# Single and paired edits at a nanobody interface with a DUF2171 protein

The nanobody covered a largely aromatic and nonpolar surface of a DUF2171 domain-containing protein from Thermaceae. This surface comprised several strand residues and adjoining loops, with exposed backbone groups and two acidic side chains among them. All structures and effects on binding were computed rather than measured, and may be mistaken.

Target sequence: MHWQTIDQYEDFQLGTEIVWLSSDGVLRGSISEMAQSPEGTVFWLSCAPFWVKPEAVRHAAAHWKASSFSQPPTHP

Starting nanobody sequence: QVQLVESGGGLVQPGGSLRLSCVASGFTGNFRAANWFRQAPGKEREFVAGVNTLTGFIYYADSVKGRFTVSRDDAKNTVYLQMNSLKPEDTGVYYCKRRGPKPWDVLWGQGTQVTVSS

This is the structural model for those sequences.
């Protein structure tokens, strides 16, 4: 098995606040861990009970900007 | 060395309830997640519900939200699936899946049959 724990992937880091674009809706959380193998990279999120692929994850700040809120976010 | 054993399956009428249990034995580390999957004949295994055991976050497939509840007893290394308002579409073999610290640390149980029929 050639999985390795990593600290950074693209512009994501451990602790980055994210949204997970799950099949059942958008969930907010943070990245607790990242791991990489020749088959790809996966994130362990606070809001998921399984490893999630980076393609389904966005920065929480970027998601907020892209959604064009009529109200500012109320969370830190 | 580590084993998961599901129990609690059976035959039940539509609208009925069942409670599934998944007991882990022989494991000395920490699971970071416990999931339930199901598989109907001729279909792929599908996610039903799971819990991130570090944060307590529980995630349900849309098809079971409001009807199924995940719970756990960490002292007994047991995870439960309470299934209410059962429908014929819920018929299948239900599998417990536990995840350890690494992506390859995955353990499946043997499965327990749930049949919802008149």
């Amino acid at each position: 098995m050639h999985w390795q724990t990593i600290d950074q992937y693209e512009d994501f880091q451990l602790g980055t606040e994210i949204v997970w674009l799950s099949s059942d809706g958008v969930l907010r959380g943070s990245i607790s861990e990242m791991a990489q193998s020749p088959e790809g990279t996966v994130f362990w999120l606070s809001c998921a009970p399984f490893w999630v692929k980076p393609e389904a994850v966005r920065h929480a700040a970027a998601h907020w900007k892209a959604s064009s809120f009529s109200q500012p976010p109320t969370h830190p | 060395q580590v084993q998961l054993v599901e129990s609690g399956g059976g035959l039940v009428q539509p609208g009925g309830s069942l409670r599934l249990s998944c007991v882990a034995s022989g494991f000395t580390g920490n699971f970071r997640a416990a999931n339930w999957f199901r598989q109907a004949p001729g279909k792929e295994r599908e996610f039903v519900a799971g819990v991130n055991t570090l944060t307590g976050f529980i995630y349900y497939a849309d098809s079971v939200k409001g009807r199924f509840t995940v719970s756990r007893d960490d002292a007994k290394n047991t995870v439960y699936l309470q299934m209410n308002s059962l429908k014929p579409e819920d018929t299948g073999v239900y599998y417990c899946k536990r995840r350890g610290p690494k992506p390859w640390d995955v353990l499946w149980g043997q499965g327990t049959q749930v049949t919802v029929s008149s």

Residues are numbered sequentially along each chain, not by an antibody scheme. The binder's three complementarity-determining loops (CDR1 to CDR3) gathered around the target segment from Trp44 to Trp51. Each candidate was made by editing the binder in the best design so far and was compared with that design.

## 1. Asn52Leu and Tyr59Arg

Predicted affinity for the target after Asn52Leu and Tyr59Arg, both in CDR2, was greatly reduced. Binder Asn52 had hydrogen-bonded to the backbone of target Leu45 and Ala48, while Tyr59 had rested against target Trp20, Ser22, Asp24, Leu27, Pro49 and Phe50. The candidate could not be placed reliably on the target. Leucine cannot form side-chain hydrogen bonds, and arginine may suit that patch poorly, but the two effects were not separated. The starting design was retained.

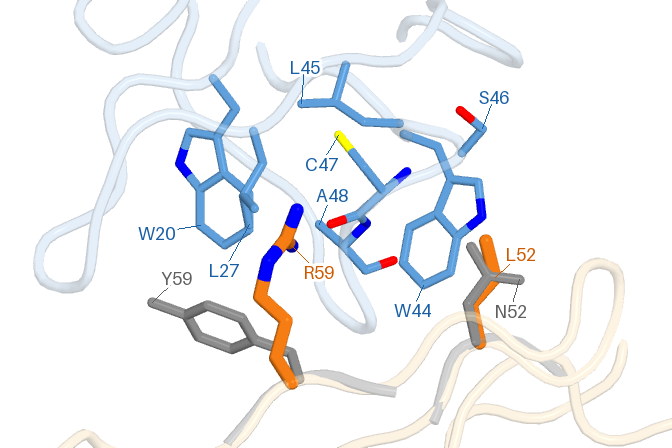
Asn52Leu and Tyr59Arg laid onto the earlier pose, with old side chains in gray, new ones in orange and target residues, including Trp20, Leu27, Leu45 and Ala48, in blue. These views use one predicted model apiece and draw its polar contacts as dashes; the text counts only contacts that most of the models share.

## 2. Arg32Lys

The binder carrying Arg32Lys in CDR1 was predicted to outperform the starting design in binding the target. Like arginine, lysine formed a salt bridge with target Glu33 and lay against target Trp44. Both offer a positive charge on a nonpolar stem, which suits an acid beside an aromatic ring, and the contacts did not explain the preference. The edit was carried forward.

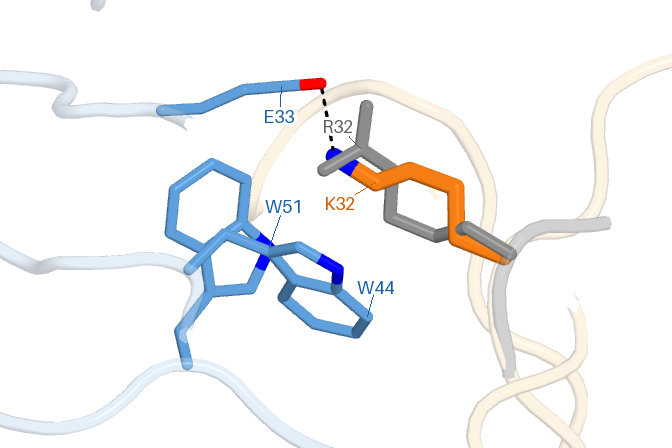
Arg32Lys with target Glu33, Trp44 and Trp51.

## 3. Leu54Glu and Arg99Leu

Applied to the best design so far, Leu54Glu in CDR2 and Arg99Leu in CDR3 favored predicted binding. Binder Leu54 had only grazed target Trp44, whereas glutamate hydrogen-bonded to it, despite lying near the like charge of target Glu33. Leucine at position 99 kept arginine's contacts with target Trp44 and Phe50. The new hydrogen bond, a better nonpolar match to those rings, or both could have contributed. Both edits were kept.

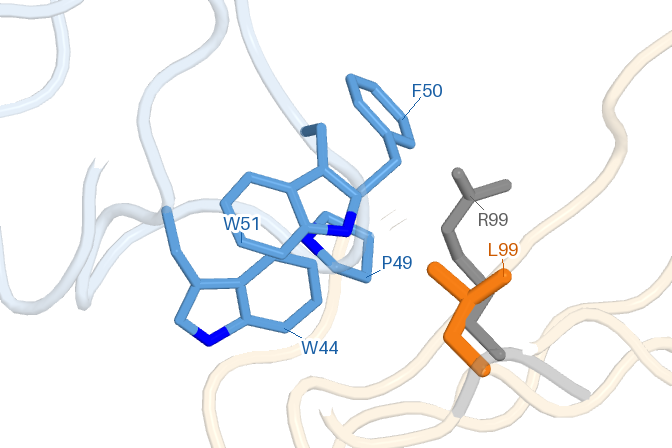
Arg99Leu with target Trp44, Pro49, Phe50 and Trp51.

## 4. Thr55Gln

With Thr55Gln in CDR2, the modelled interaction was much weaker than that of the best design so far. Threonine had both touched target Ser46 and hydrogen-bonded to its backbone. Glutamine kept the contact but lost the bond, probably because its polar group lies too far along the side chain. The edit was discarded.

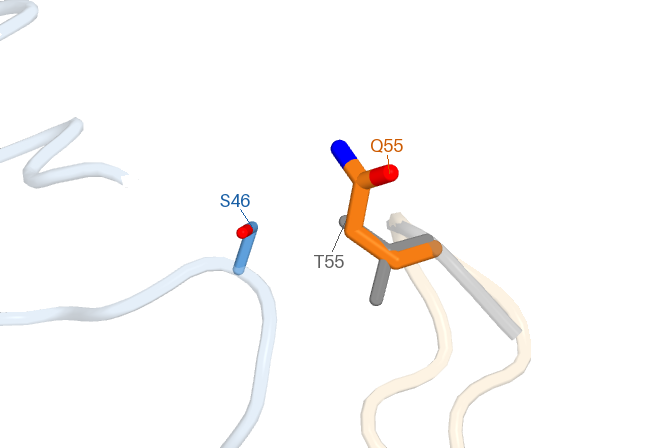
Thr55Gln with target Ser46.

## 5. Lys102Leu and Trp104Lys

The sequence containing Lys102Leu and Trp104Lys, both in CDR3, was predicted to bind more tightly. Binder position 102 exchanged a hydrogen bond to target Thr5 for glancing contacts with target Trp3, Thr5 and Trp51. Lysine at position 104 lay against target Trp3, as tryptophan had. These contacts offered no clear explanation, and neither edit could be credited alone. Both were carried forward.

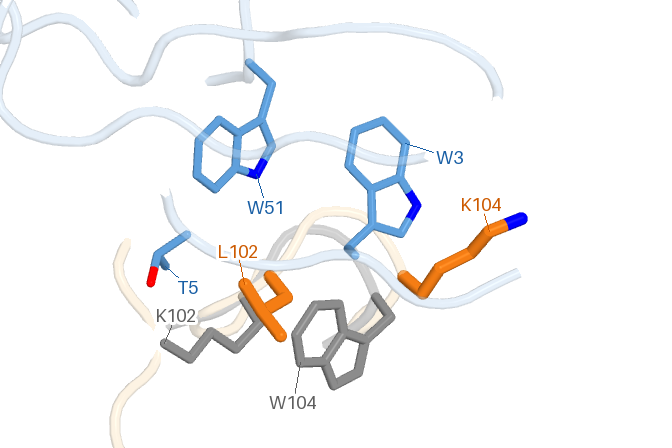
Lys102Leu and Trp104Lys with target Trp3, Thr5 and Trp51.

## 6. Glu54Arg and Phe57Tyr

Computed affinity after Glu54Arg and Phe57Tyr in CDR2 was essentially unchanged. Arginine made no consistent target contact, so both the hydrogen bond to target Trp44 and the like-charge pairing with target Glu33 disappeared, perhaps offsetting each other. Tyrosine kept phenylalanine's contact with target Cys47 but not with target Leu27. Neither edit was adopted.

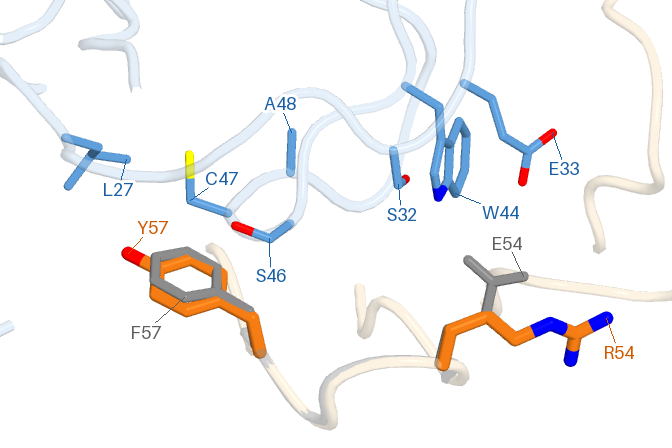
Glu54Arg and Phe57Tyr with target residues including Leu27, Glu33, Trp44 and Cys47.

## 7. Ala33Val

The candidate carrying Ala33Val in CDR1 fell far short of the best design so far in predicted binding. Binder Ala33 had sat against target Trp44 and Pro49, and with valine no dependable arrangement of the complex emerged. The space between those rings probably admitted a methyl group but not a branched side chain. Alanine was retained.

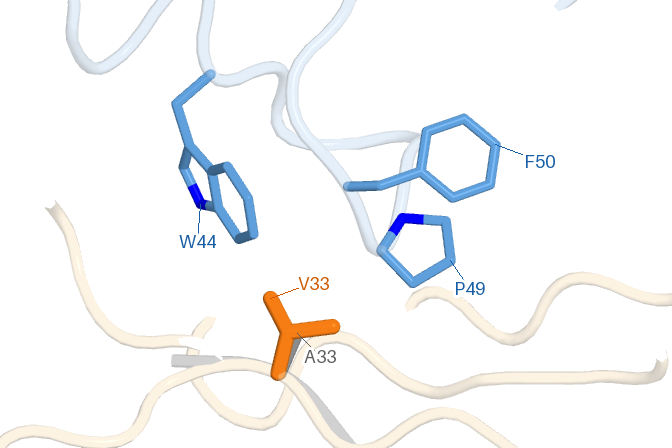
Ala33Val laid onto the earlier pose, with target Trp44, Pro49 and Phe50.

## 8. Gly50Ala and Pro101Ile

Together, Gly50Ala in CDR2 and Pro101Ile in CDR3 strongly disfavored predicted binding. Alanine pressed against target Pro49, which glycine had only brushed, while position 101 remained in marginal contact with target Glu33 and Trp51. Binder Asn52 and Phe57 gained contact with target Pro49, framework Phe47 lost it, and binder Tyr59 lost a hydrogen bond to target Ser22. These shifts suggested that the added methyl group disturbed the fit, although removing proline could also have altered CDR3. Both edits were dropped.

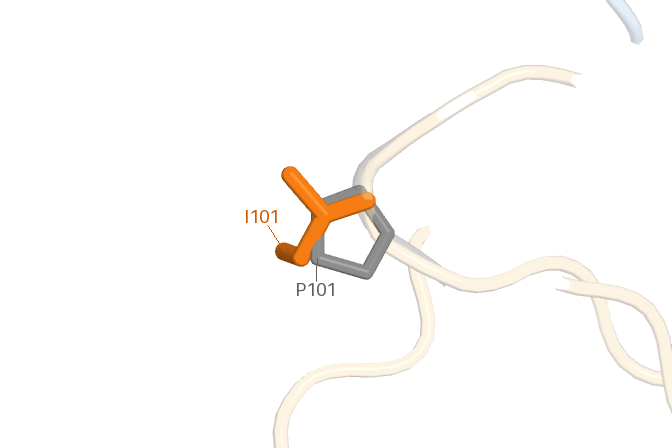
Pro101Ile, with no target residue near enough to be drawn.

## 9. Lys32Arg and Tyr59Ser

Carrying Lys32Arg in CDR1 and Tyr59Ser in CDR2, the binder formed a weaker modelled interaction than the best design so far. Arginine preserved the contacts with target Glu33 and Trp44 but reversed an earlier favorable edit. Serine touched only target Pro49, giving up tyrosine's broad packing and its hydrogen bonds to target Ser22 and Ser23. Both changes plausibly contributed, and neither was kept.

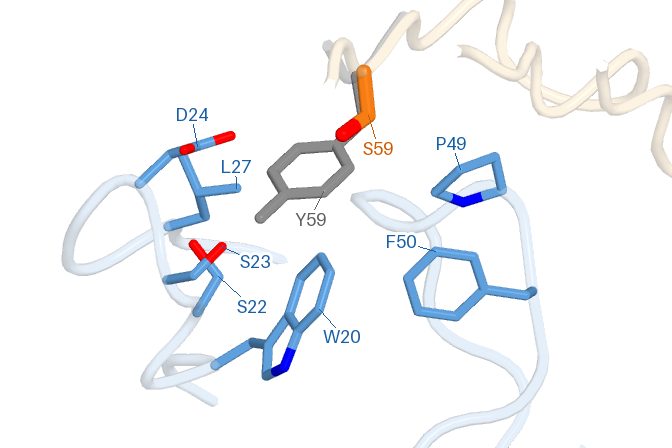
Tyr59Ser with target residues including Trp20, Ser22, Ser23, Pro49 and Phe50.

## 10. Asn35Tyr

The sequence containing Asn35Tyr in CDR1 was expected to bind far more loosely. Tyrosine preserved asparagine's hydrogen bond to the backbone of target Pro49 and added packing against target Pro49 and Phe50. However, binder Ala33 and Phe47 lost contact with target Pro49, and binder Tyr59 with target Trp20. Although binder Asn52 and Phe57 gained contacts, the large ring appeared to disrupt more useful ones. The edit was rejected.

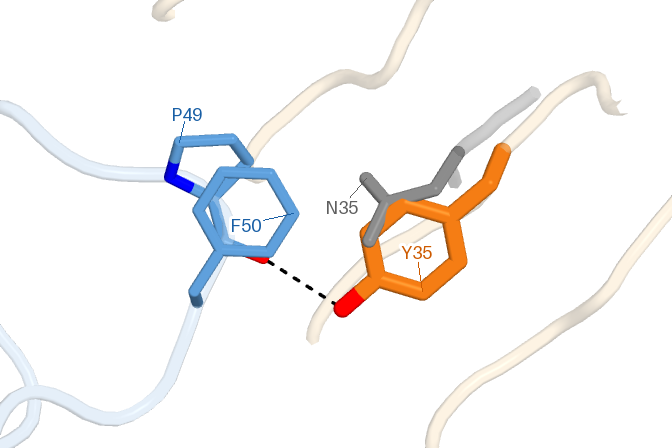
Asn35Tyr with target Pro49 and Phe50.

## 11. Leu99Gln and Leu102Ser

Predicted affinity after Leu99Gln and Leu102Ser in CDR3 stayed about the same. Glutamine kept leucine's contact with target Trp44 and exchanged target Phe50 for Trp51. Serine, like the leucine it replaced, only skimmed target Trp3 and Trp51, and it no longer reached target Thr5. Neither position seemed to require a nonpolar side chain. The edits were not carried forward.

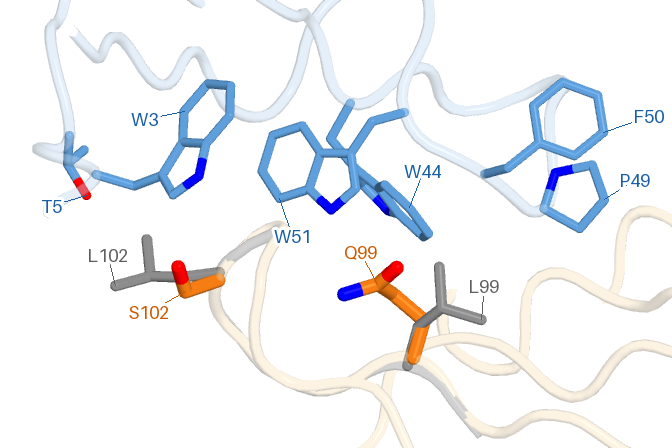
Leu99Gln and Leu102Ser with target residues including Trp3, Trp44, Phe50 and Trp51.

## 12. Tyr59Trp

The binder carrying Tyr59Trp in CDR2 roughly matched the best design so far in predicted binding. Tryptophan still covered target Trp20, Ser22, Pro49 and Phe50, but lost the contacts with target Asp24 and Leu27 and the hydrogen bonds to target Ser22 and Ser23. Aromatic coverage therefore appeared to matter more than those bonds. Tyrosine was retained.

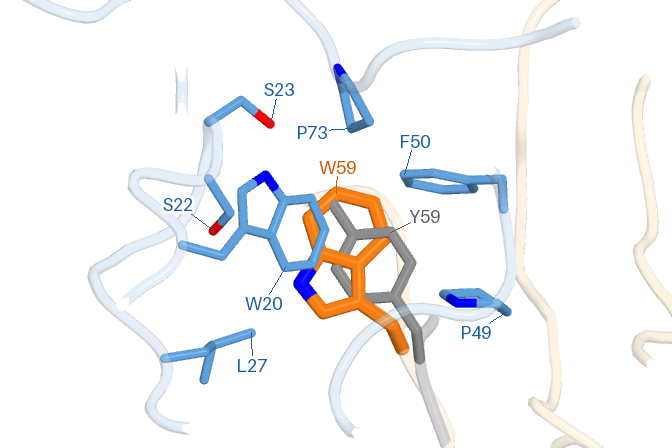
Tyr59Trp with target residues including Trp20, Ser22, Pro49 and Phe50.

## 13. Phe57Val

Applied to the best design so far, Phe57Val in CDR2 was approximately neutral for computed binding. Phenylalanine had touched target Leu27 and Cys47, whereas the smaller valine reached only Cys47. The ring and its extra contact thus seemed dispensable. The edit was not adopted.

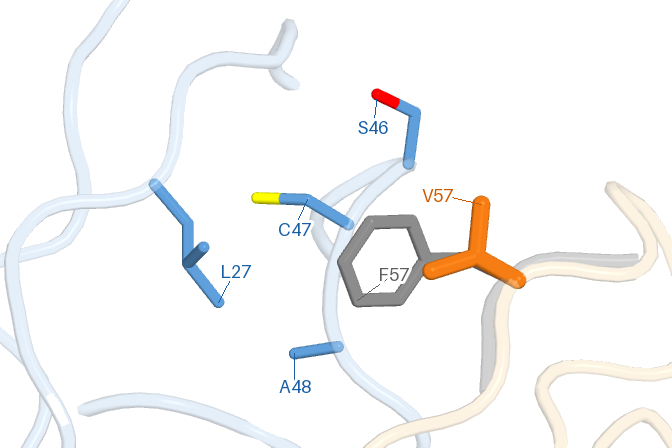
Phe57Val with target Leu27, Ser46, Cys47 and Ala48.

## 14. Leu99Ile

With Leu99Ile in CDR3, the predicted interaction was about as strong as that of the best design so far. Both isomers lay against target Trp44 and Phe50, suggesting that this aromatic surface was insensitive to where the side chain branched. Leucine stayed in place.

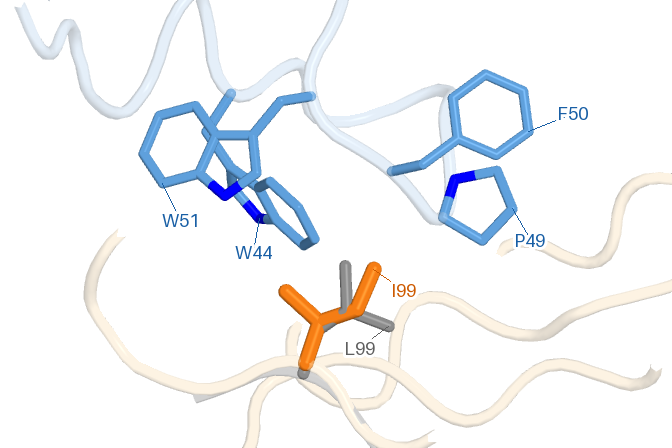
Leu99Ile with target Trp44, Pro49, Phe50 and Trp51.

## 15. Val51Thr and Phe57Trp

The sequence containing Val51Thr and Phe57Trp in CDR2 was predicted to bind more loosely. Binder position 51 scarcely met target Pro49 before or after. Tryptophan kept the contacts with target Leu27 and Cys47 and added a hydrogen bond to the latter's backbone, so the contacts did not account for the decline. Either edit may have affected the loop's shape, and both were discarded.

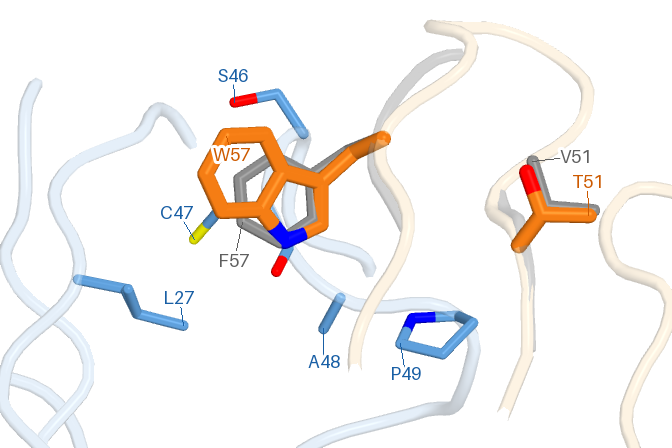
Val51Thr and Phe57Trp with target residues including Leu27, Cys47 and Pro49.

## 16. Gly50Pro

Modelled affinity after Gly50Pro in CDR2 was sharply reduced. The new ring made fuller contact with target Pro49 than glycine had, but binder Phe47 lost that residue, and binder Tyr59 lost both its contact with target Trp20 and its hydrogen bond to target Ser22. The resemblance to candidate 8 suggested that added bulk here displaced neighboring contacts, although proline may also have strained the backbone. Glycine was retained.

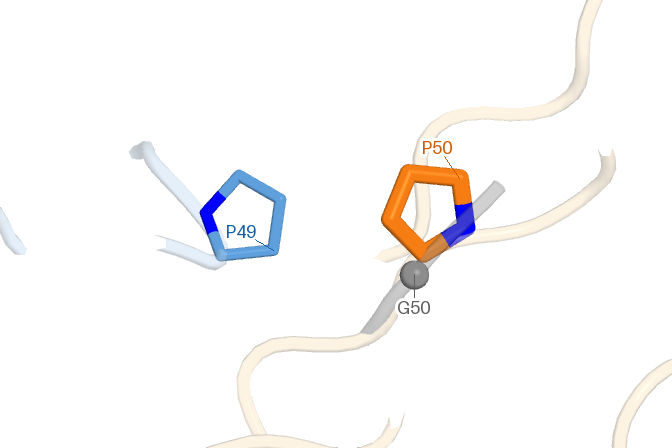
Gly50Pro with target Pro49.

## 17. Lys32Leu and Phe57Ile

The candidate carrying Lys32Leu in CDR1 and Phe57Ile in CDR2 was predicted to bind far less well than the best design so far. Leucine stayed against target Trp44 but could not form the salt bridge with target Glu33. Binder Asn35 also lost its hydrogen bond to target Pro49, and binder Phe47 its contact there. Isoleucine kept target Cys47 and lost Leu27, as valine had without penalty, which made the missing charge the likelier cause, though it was not tested alone. Neither edit was kept.

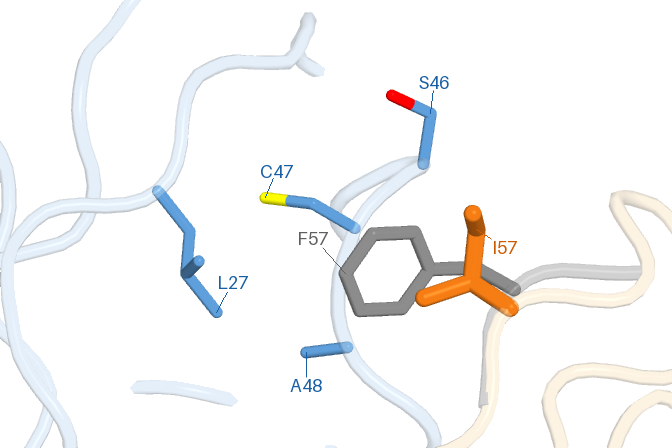
Phe57Ile with target Leu27, Ser46, Cys47 and Ala48.

## 18. Asn52Val and Phe57Arg

Introduced together in CDR2, Asn52Val and Phe57Arg disfavored predicted binding. Valine replaced the hydrogen bonds to the backbone of target Leu45 and Ala48 with packing against target Ala48 and Pro49. Arginine kept contact with target Cys47, lost target Leu27 and hydrogen-bonded to the backbone of target Arg28. Binder Glu54 also lost its hydrogen bond to target Trp44. As in candidate 1, removing asparagine's bonds was a plausible but unisolated cause. Both edits were dropped.

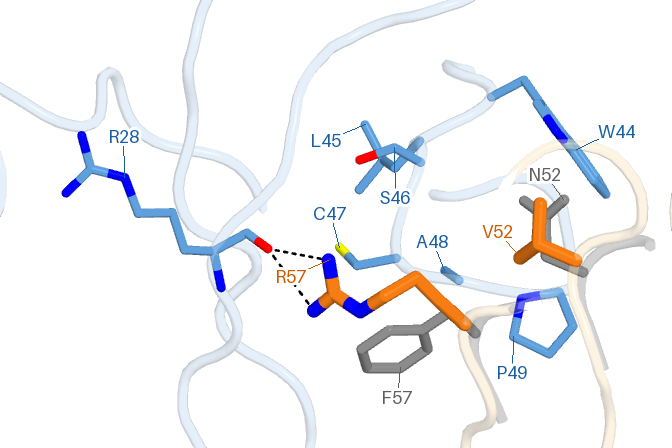
Asn52Val and Phe57Arg with target residues including Arg28, Leu45, Cys47, Ala48 and Pro49.

## 19. Tyr59Trp and Leu102Phe

Carrying Tyr59Trp in CDR2 and Leu102Phe in CDR3, the binder formed a weaker computed interaction than the best design so far. Tryptophan again preserved most of tyrosine's packing without its hydrogen bonds. Phenylalanine settled against target Trp3, which leucine had only grazed, while binder Pro103 lost contact with target Ala35. Because Tyr59Trp alone had been about neutral, the decline probably arose from Leu102Phe or from the combination. Neither edit was adopted.

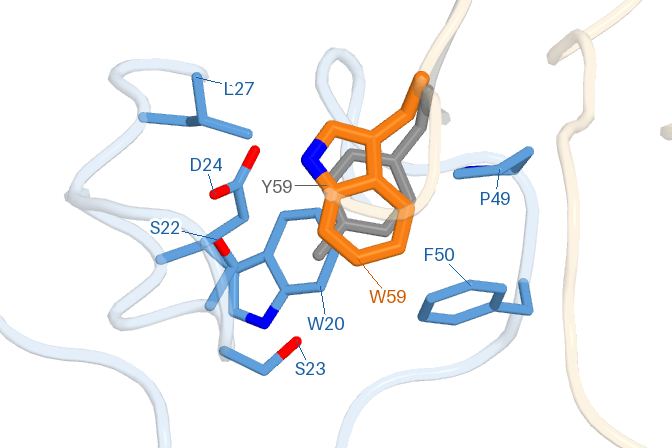
Tyr59Trp with target residues including Trp20, Ser22, Leu27, Pro49 and Phe50.

## The resulting design and the target's preferences

The best design overall was candidate 5, which carried Arg32Lys, Leu54Glu, Arg99Leu, Lys102Leu and Trp104Lys. Its predicted binding was far better than that of the starting nanobody, and its interface was modelled with confidence.

Final nanobody sequence: QVQLVESGGGLVQPGGSLRLSCVASGFTGNFKAANWFRQAPGKEREFVAGVNTETGFIYYADSVKGRFTVSRDDAKNTVYLQMNSLKPEDTGVYYCKRLGPLPKDVLWGQGTQVTVSS

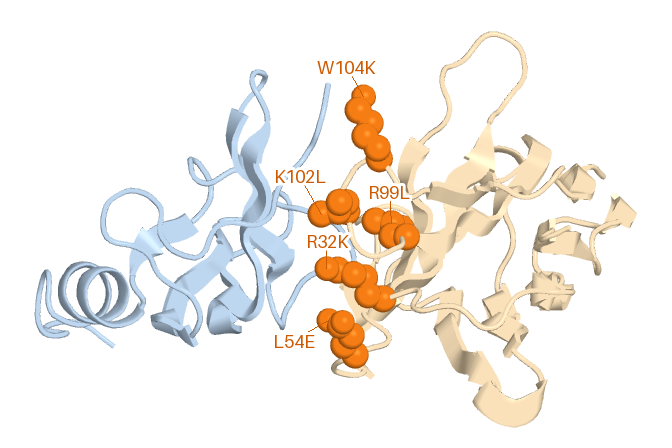
The whole final complex, with the target in pale blue, the binder in pale orange and the side chains that differ from the start as orange spheres.

The predictions favored a binder that fitted closely around target Trp44, Pro49 and Phe50 and hydrogen-bonded to the nearby backbone through short polar side chains, namely binder Asn35, Asn52 and Thr55. They also favored a positive charge at binder position 32 opposite target Glu33, with lysine ahead of arginine, and a large aromatic residue, tyrosine or tryptophan, at position 59.

Other binder positions were more permissive. Position 57 accepted valine, and position 99 accepted isoleucine or, in a paired edit, glutamine. Glu54, Leu99, Leu102 and Lys104 entered the binder in favorable pairs, so their individual value remained unresolved.

The predictions argued against enlarging binder Ala33, Asn35 or Gly50, all of which bordered target Pro49, and against giving up the backbone hydrogen bonds or the salt bridge to target Glu33. Added contact at one position was not favored when it came at the expense of the fit of its neighbors.